# Swaps in a minibinder against molybdopterin synthase sulfur carrier subunit

Target, the molybdopterin synthase sulfur carrier subunit of a Gemmatimonadota bacterium: MSLRVQTLLFAAYRDLAGTGSVEVDLRDGATVADLVSALRSRGGGFARLPEQPAVAVNHRYARPDRPLSAGDEVALIPPVAGG

Starting binder: QYNAEQFLLDFKETAFYFLQKPKSFKNYKNPIKSIFDEYIKEAKEKKLKMSRKQLRKLVKEIIKKLKKEVKDDPELNEAIDELDKAYTYIFENQ

The predicted pose of the binder on its target:
């Protein structure tokens, strides 16, 4: 079975990816880390996302090993710019 | 050095993402917006540049003001705690 999650991209991530939102299909049991890897694998601007960005799931801070469920909303939180 | 205005604009957008979930947010939206807008206005007028340490201190200061503004509202306090966790991660790992 598979999961579909919506991913929101704010600020510099929105500019980098060319969109503020994408839907991502993942395998059952996929984690936040797996979602980030899937996003980066899309290529183009997505390949420039960091490997371990700050992430929220359903408006709560989430660790990379948090499992995802169908219908989860994920947000990538932008870094401190520069530096 | 970092552009403080741009950082604060990004921080405001992120903060509203966390804070807009509780239904009670509508009662606090305008004073919360004003907190951010006052800092953004000053940063813009003075063309402020800040170090990473100064930005982290600024985040802590703003979080304290947000907590004071929402008083004892449990859902908004929880949302502010989640925002704080996200920025702690950012400053410690990025």
């Amino acid at each position: 079975m598979s999961l579909r999650v919506q991913t929101l991209l704010f600020a510099a991530y929105r500019d980098l990816a060319g969109t503020g939102s994408v839907e991502v299909d993942l395998r059952d049991g996929a984690t936040v880390a797996d979602l980030v890897s899937a996003l980066r694998s899309r290529g183009g601007g997505f390949a420039r996302l960091p490997e371990q960005p700050a992430v929220a799931v359903n408006h709560r801070y989430a660790r990379p090993d948090r499992p995802l469920s169908a219908g989860d909303e994920v947000a990538l939180i932008p870094p401190v710019a520069g530096g | 050095q970092y552009n403080a205005e741009q950082f604060l604009l990004d921080f405001k957008e992120t903060a509203f993402y966390f804070l807009q979930k509780p239904k009670s947010f509508k009662n606090y939206k305008n004073p919360i917006k004003s907190i951010f807008d006052e800092y953004i206005k000053e940063a813009k007028e003075k063309k402020l540049k800040m170090s990473r340490k100064q930005l982290r201190k600024l985040v802590k200061e703003i979080i304290k003001k947000l907590k004071k503004e929402v008083k004892d509202d449990p859902e908004l306090n929880e949302a502010i705690d989640e925002l704080d966790k996200a920025y702690t991660y950012i400053f410690e790992n990025q």

All structures here were modeled, and every verdict on binding is a prediction drawn from those models, not a measurement.

## Trial 1: E13H/Y17K/Y89L

The starting binder served as the template, meaning the best design so far. In its helix 1, Glu13 lay against target Phe10 and formed a salt bridge with Arg14. Binder Tyr17 touched the target's Leu8, Phe10, His59 and Ala75, with a hydrogen bond to Glu73 and a backbone hydrogen bond to His59. In helix 4, Tyr89 rested on target Ala54 and Tyr61 and hydrogen-bonded to the Gln52 backbone.

For predicted binding, E13H/Y17K/Y89L was very harmful, and the template stayed. The variant could not be placed reliably on the target, so its contacts were unknown. Giving up both tyrosine rings and an acidic partner for target Arg14 probably removed too much at once.

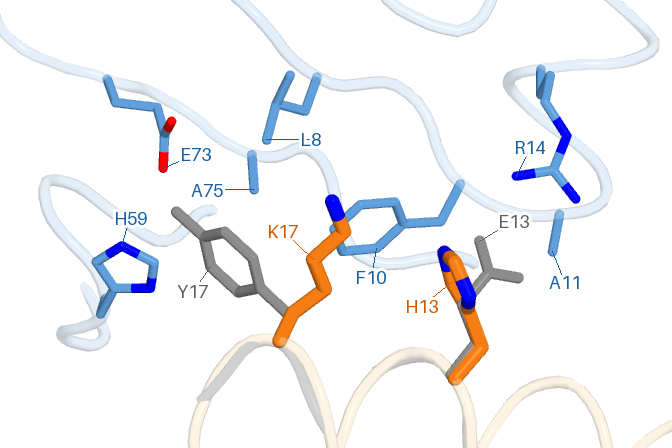
Y17K and E13H overlaid on the template's pose near target Phe10, Arg14, His59 and Glu73, with old side chains gray, new ones orange and target residues blue. The close-ups each come from a single predicted structure, whose polar contacts are dashed; a bond that most other predictions lack is treated as absent in the text.

## Trial 2: K21E/Y87R/F91N

Binder Lys21, in helix 1, leaned on target His59. In helix 4, Tyr87 touched target Ile77 and Phe91 touched target Val80.

In this binder, K21E/Y87R/F91N sharply reduced predicted binding and was dropped. Glu21 added a hydrogen bond to target His59, but Arg87 shifted to target Val80 and Asn91 found no lasting partner. Binder Thr14 also lost target Ile77, and binder Glu82 lost its salt bridge to target Arg60. Despite some new contacts around the target's Val80 and Ala81, polar residues were probably poor replacements for aromatics on this greasy surface.

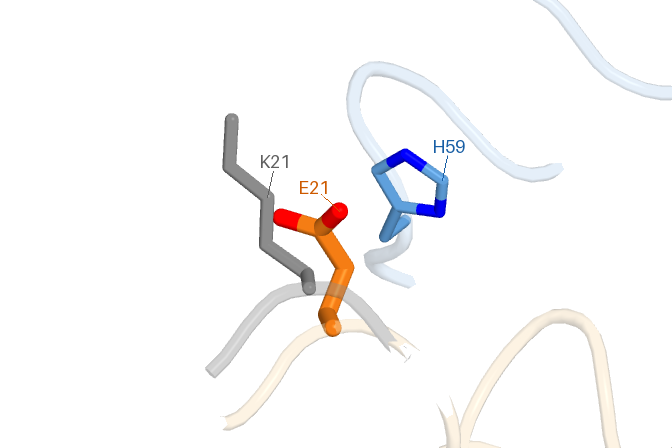
K21E beside target His59.

## Trial 3: E78K/Y89K/F91A

These swaps all fell in helix 4, where Glu78 formed a salt bridge with target Arg60, Tyr89 met target Gln52, Ala54 and Tyr61, and Phe91 covered target Val80.

On this prediction, E78K/Y89K/F91A would make binding much weaker, so the template was unchanged. Lys78 and Ala91 had no stable contacts, and Lys89 kept only target Tyr61. Binder Glu82 lost its salt bridge too. Neighboring residues picked up some nonpolar contacts, but apparently too little to replace the rings. A positive charge near target Arg60 may also have hurt.

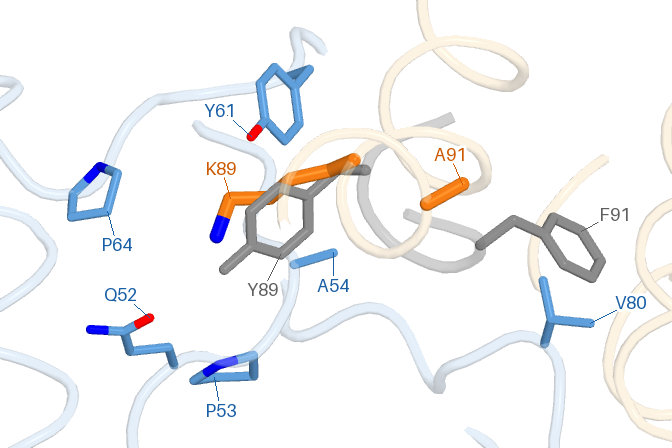
Y89K and F91A with target Gln52, Ala54, Tyr61 and Val80.

## Trial 4: F7E/Y17L/L55W

Binder Phe7, in helix 1, sat against target Val80, which Leu55 in helix 3 only grazed. Tyr17 spanned the target's Leu8, Phe10, His59, Glu73 and Ala75.

For binding to the target, F7E/Y17L/L55W was predicted to be harmful, and it was discarded. Trp55 reached target Val80, and Glu7 kept that contact while adding a hydrogen bond to the Ala81 backbone. Leu17, however, lost target Leu8, the packing against His59 and the bond to Glu73. The shorter, hydroxyl-free side chain was a plausible cause, although it was not tested alone.

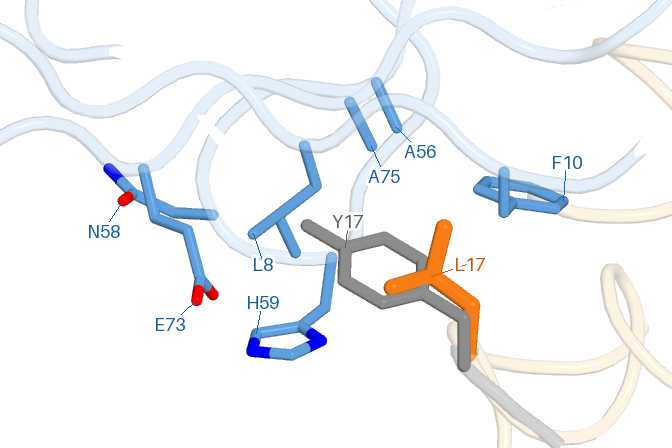
Y17L among target Leu8, Phe10, His59, Glu73 and Ala75.

## Trial 5: E13W/T14V/Y17V

Along binder helix 1, Glu13 paired with target Arg14 and touched Phe10, Thr14 touched target Ile77, and Tyr17 lay across the target's strands to reach Glu73.

In this binder, E13W/T14V/Y17V greatly reduced computed binding, and the template stood. Trp13 still met target Phe10 but could not form the salt bridge. Val14 added target Pro78, while Val17 kept only Phe10 and the backbone bond to His59. Binder Asp10 also left target Ala11. Nonpolar side chains seemingly could not make up for the lost reach and polar pairing.

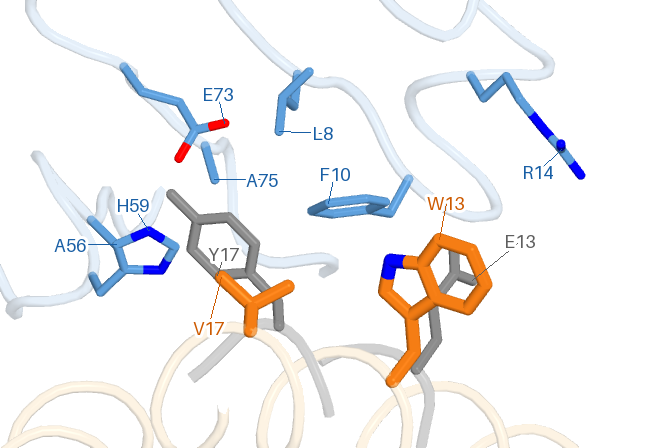
Y17V and E13W near target Phe10, Arg14, His59 and Glu73.

## Trial 6: S34N

Binder Ser34, in helix 2, had no consistent contact with the target. On this prediction, S34N would make binding essentially no different, and it was not kept. Asn34 was just as uninvolved, as expected for a modest polar change away from the interface.

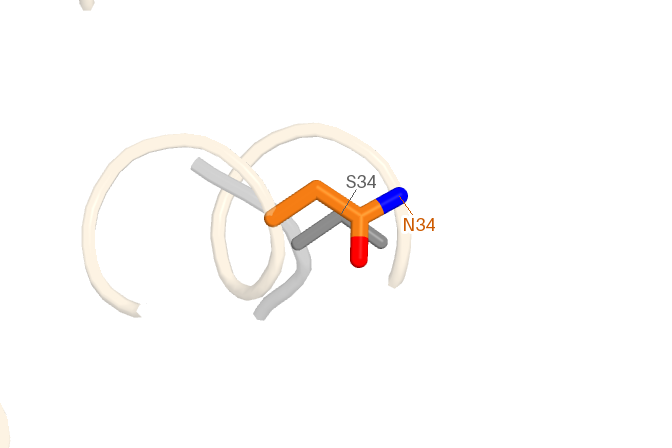
S34N, with no target residue near enough to show.

## Trial 7: K49T

Lys49 sat in a binder loop without a regular target partner. For predicted binding, K49T was inconsequential, so lysine stayed. Thr49 did not engage the target either, which suggested that the charge here mattered little.

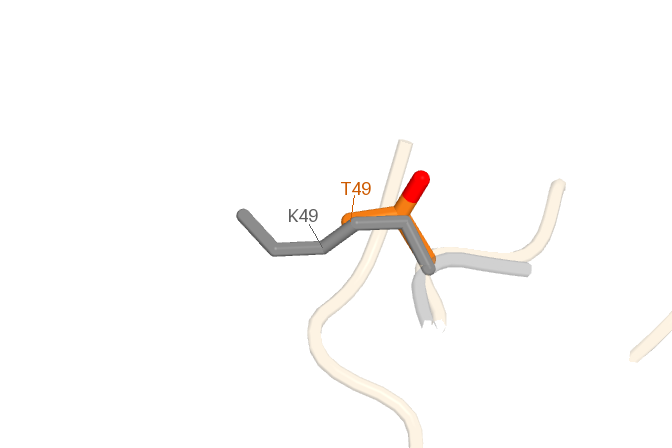
K49T, with no target residue in range.

## Trial 8: Q54E

Binder Gln54, in helix 3, made no persistent target contact. In this binder, Q54E did not appreciably alter modeled binding and was left out. Glu54 also stayed clear, presumably leaving its new charge with nothing on the target to pair with.

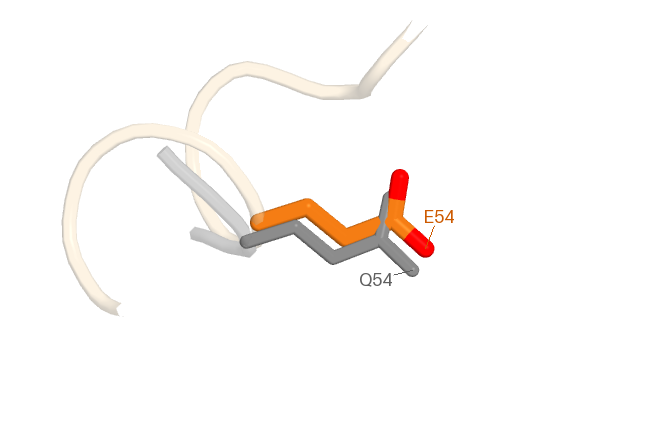
Q54E, with no target residue close by.

## Trial 9: F91M

Binder Phe91, late in helix 4, rested on target Val80. On this prediction, F91M would make binding about the same, and the template kept phenylalanine. Met91 preserved the contact, unlike the earlier asparagine and alanine. A sizable nonpolar side chain therefore seemed sufficient here, with or without a ring.

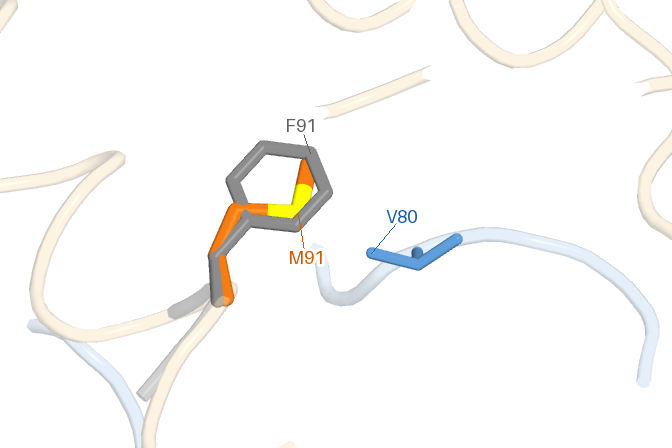
F91M next to target Val80.

## Trial 10: Q20E/K21A/E78Q

In helix 1, binder Gln20 brushed target His59 and Lys21 lay against it. In helix 4, Glu78 held its salt bridge to target Arg60.

For binding to the target, Q20E/K21A/E78Q was predicted to be beneficial, and the variant became the template. Glu20 had no firm contact, Ala21 still touched target His59, and Gln78 only skimmed target Arg60. Binder Glu82 also lost its salt bridge to that arginine.

These contacts did not explain the gain. Alanine favors helices, and removing a lysine near the target's His59 and Arg60 might have eased crowding or repulsion, but no swap could be credited individually. The salt bridges to target Arg60 appeared dispensable.

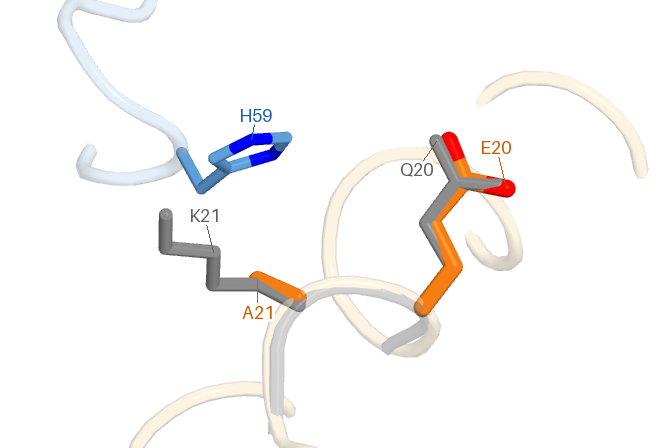
K21A and Q20E beside target His59.

## Trial 11: T14I/F18V/R52W

In helix 1, binder Thr14 touched target Ile77, and Phe18 sat among the target's Ala56, His59, Arg60 and Ile77. Binder Arg52, in helix 3, was only marginally in contact with target Val80.

In this binder, T14I/F18V/R52W severely reduced predicted binding and was not adopted. Ile14 added target Phe10, Trp52 settled on target Val80, and the binder's Tyr89 and Gln94 gained contacts. Val18, though, retained only a glancing touch on target His59. The space left by the phenylalanine ring was the likeliest problem.

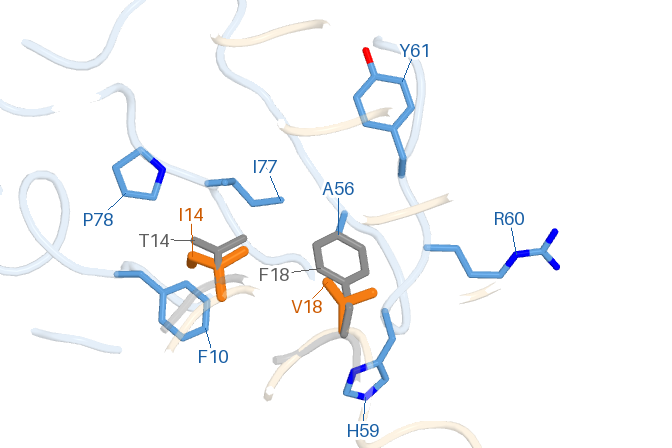
F18V and T14I with target Phe10, Ala56, His59, Arg60 and Ile77.

## Trial 12: A86V

Binder Ala86, in helix 4, only just reached the target's Ala54 and Tyr61.

On this prediction, A86V would make binding stronger, and it joined the template. Val86 packed against target Tyr61 and Ile77, while binder Phe18 gave up its own contact with Ile77. The extra methyl groups probably filled a nonpolar gap that alanine had left open.

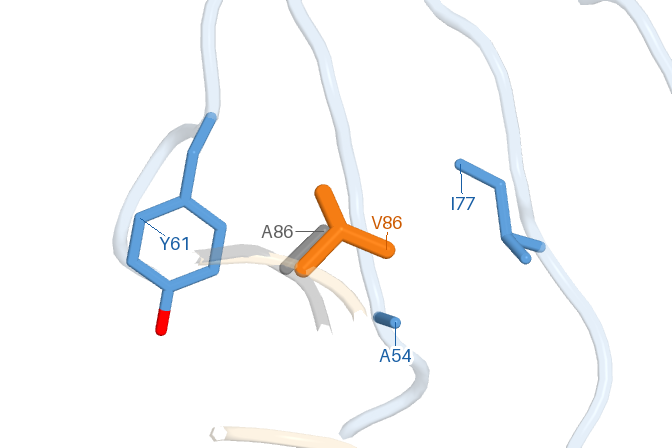
A86V near target Ala54, Tyr61 and Ile77.

## Trial 13: E20Q

Binder Glu20, introduced in trial 10, had no settled target contact. For computed binding, reverting it with E20Q was inconsequential, and glutamate stayed. Gln20 made no reliable contact either. This suggested that the earlier gain came from K21A, E78Q or both.

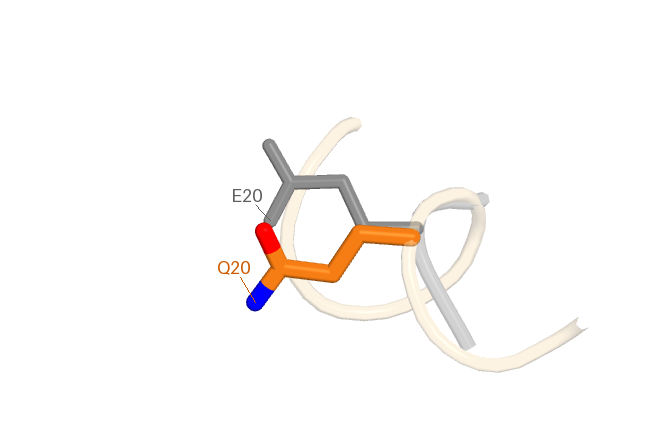
E20Q, with no target residue close enough to draw.

## Trial 14: T14I

Binder Thr14 touched target Ile77, and this time it was swapped alone.

In this binder, T14I boosted predicted binding and was carried forward. Ile14 kept target Ile77 and also reached Phe10. Isoleucine is branched like threonine but larger and wholly nonpolar, which likely suited the space between those hydrophobic side chains. The loss in trial 11 thus probably came from the accompanying swaps, which had masked a useful one.

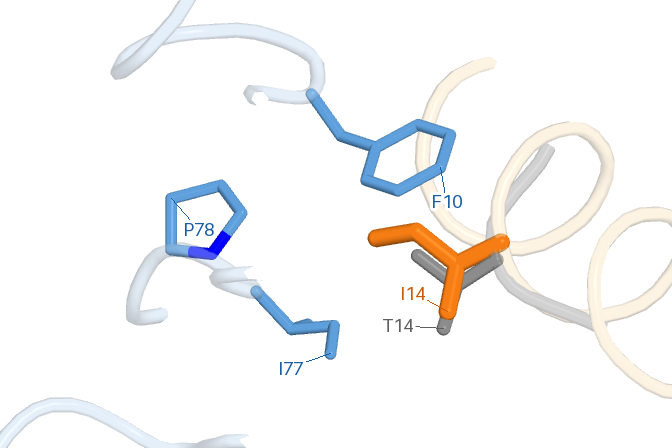
T14I with target Phe10, Ile77 and Pro78.

## Trial 15: E82Q

Binder Glu82, in helix 4, lay along target Arg60 and hydrogen-bonded to the backbone of target Tyr61. On this prediction, E82Q would make binding little different, so it was not retained. Gln82 reproduced both interactions. With the salt bridge already gone, a similarly sized hydrogen-bonding side chain apparently served as well without the charge.

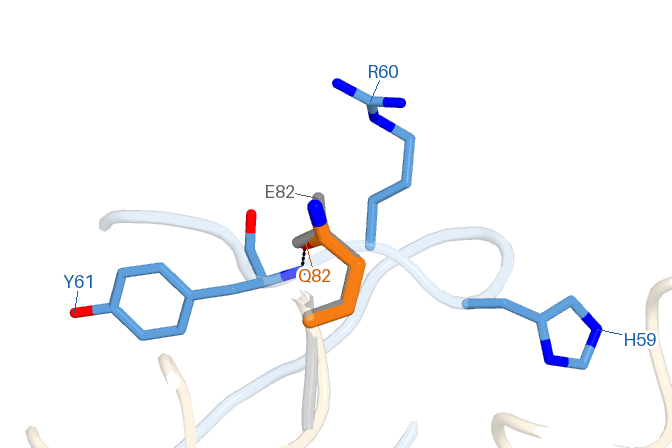
E82Q beside target His59, Arg60 and Tyr61.

## Trial 16: R52L

Binder Arg52 sat at the very edge of target Val80. For modeled binding, R52L was inconsequential, and arginine remained. Leu52 made closer contact with that valine, but binder Gln94 lost its hydrogen bond to the target's Gln52 backbone and its contact with Pro79. The gain and losses may have canceled.

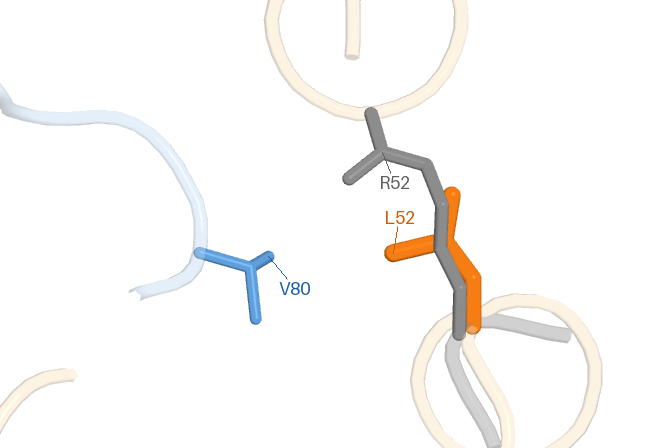
R52L near target Val80.

## Trial 17: I14F/Y17F/E82D

Binder Ile14 bridged target Phe10 and Ile77, and Tyr17 still reached target Leu8 and Glu73. Binder Glu82 met target Arg60 and the Tyr61 backbone.

In this binder, I14F/Y17F/E82D drastically reduced predicted binding, and the template held. Phe14 added target Pro78 and Asp82 restored a salt bridge to target Arg60, but Phe17 lost target Leu8 and the bond to Glu73. Binder Asp10 lost target Ala11, and binder Glu13 lost both Phe10 and Arg14. The bulkier residue at position 14 may have displaced helix 1, and the missing hydroxyl may have added to the cost, though the effects could not be separated.

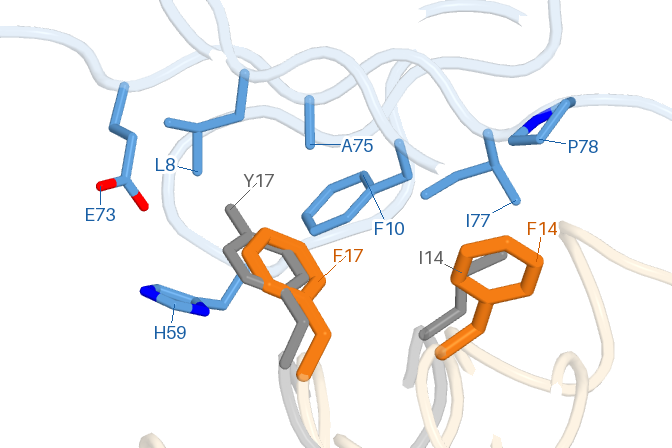
Y17F and I14F with target Leu8, Phe10, Glu73, Ile77 and Pro78.

## The resulting binder

The best design carried T14I/Q20E/K21A/E78Q/A86V. It had a confidently modeled interface and was predicted to bind far better than the starting binder.

Final sequence: QYNAEQFLLDFKEIAFYFLEAPKSFKNYKNPIKSIFDEYIKEAKEKKLKMSRKQLRKLVKEIIKKLKKEVKDDPELNQAIDELDKVYTYIFENQ

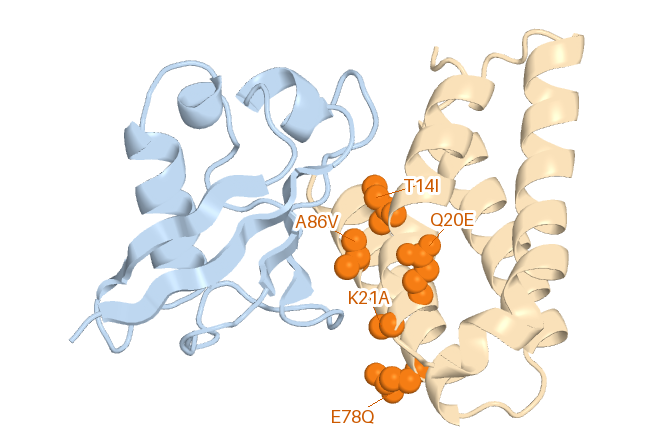
The final complex, with the target pale blue, the binder pale orange and side chains that differ from the start as orange spheres.

## What this target wants

The predictions favored binder helices 1 and 4 covering the target's nonpolar surface around Phe10, Ala54, Tyr61 and Ile77. The clearest gains came from modest hydrophobic enlargements, Ile14 and Val86, each tested alone.

They also favored keeping binder Tyr17 for its reach and its bond to target Glu73, Phe18 against target Ala56 and His59, Tyr89 against target Ala54 and Tyr61, and Glu13 opposite target Arg14. That evidence was less direct, because these residues were only changed in combinations. Binder position 91 accepted phenylalanine or methionine against target Val80, which binder Tyr2 and Phe7 also covered.

Near the target's His59 and Arg60, the models preferred binder Ala21 and Gln78 taken together, and position 82 accepted glutamate or glutamine. Single swaps at binder positions 20, 34, 49, 52 and 54 made little predicted difference. The changes to avoid, on these predictions, were combinations that shrank the binder's interface aromatics or stripped their ring or hydroxyl, even when a new hydrogen bond or salt bridge appeared elsewhere.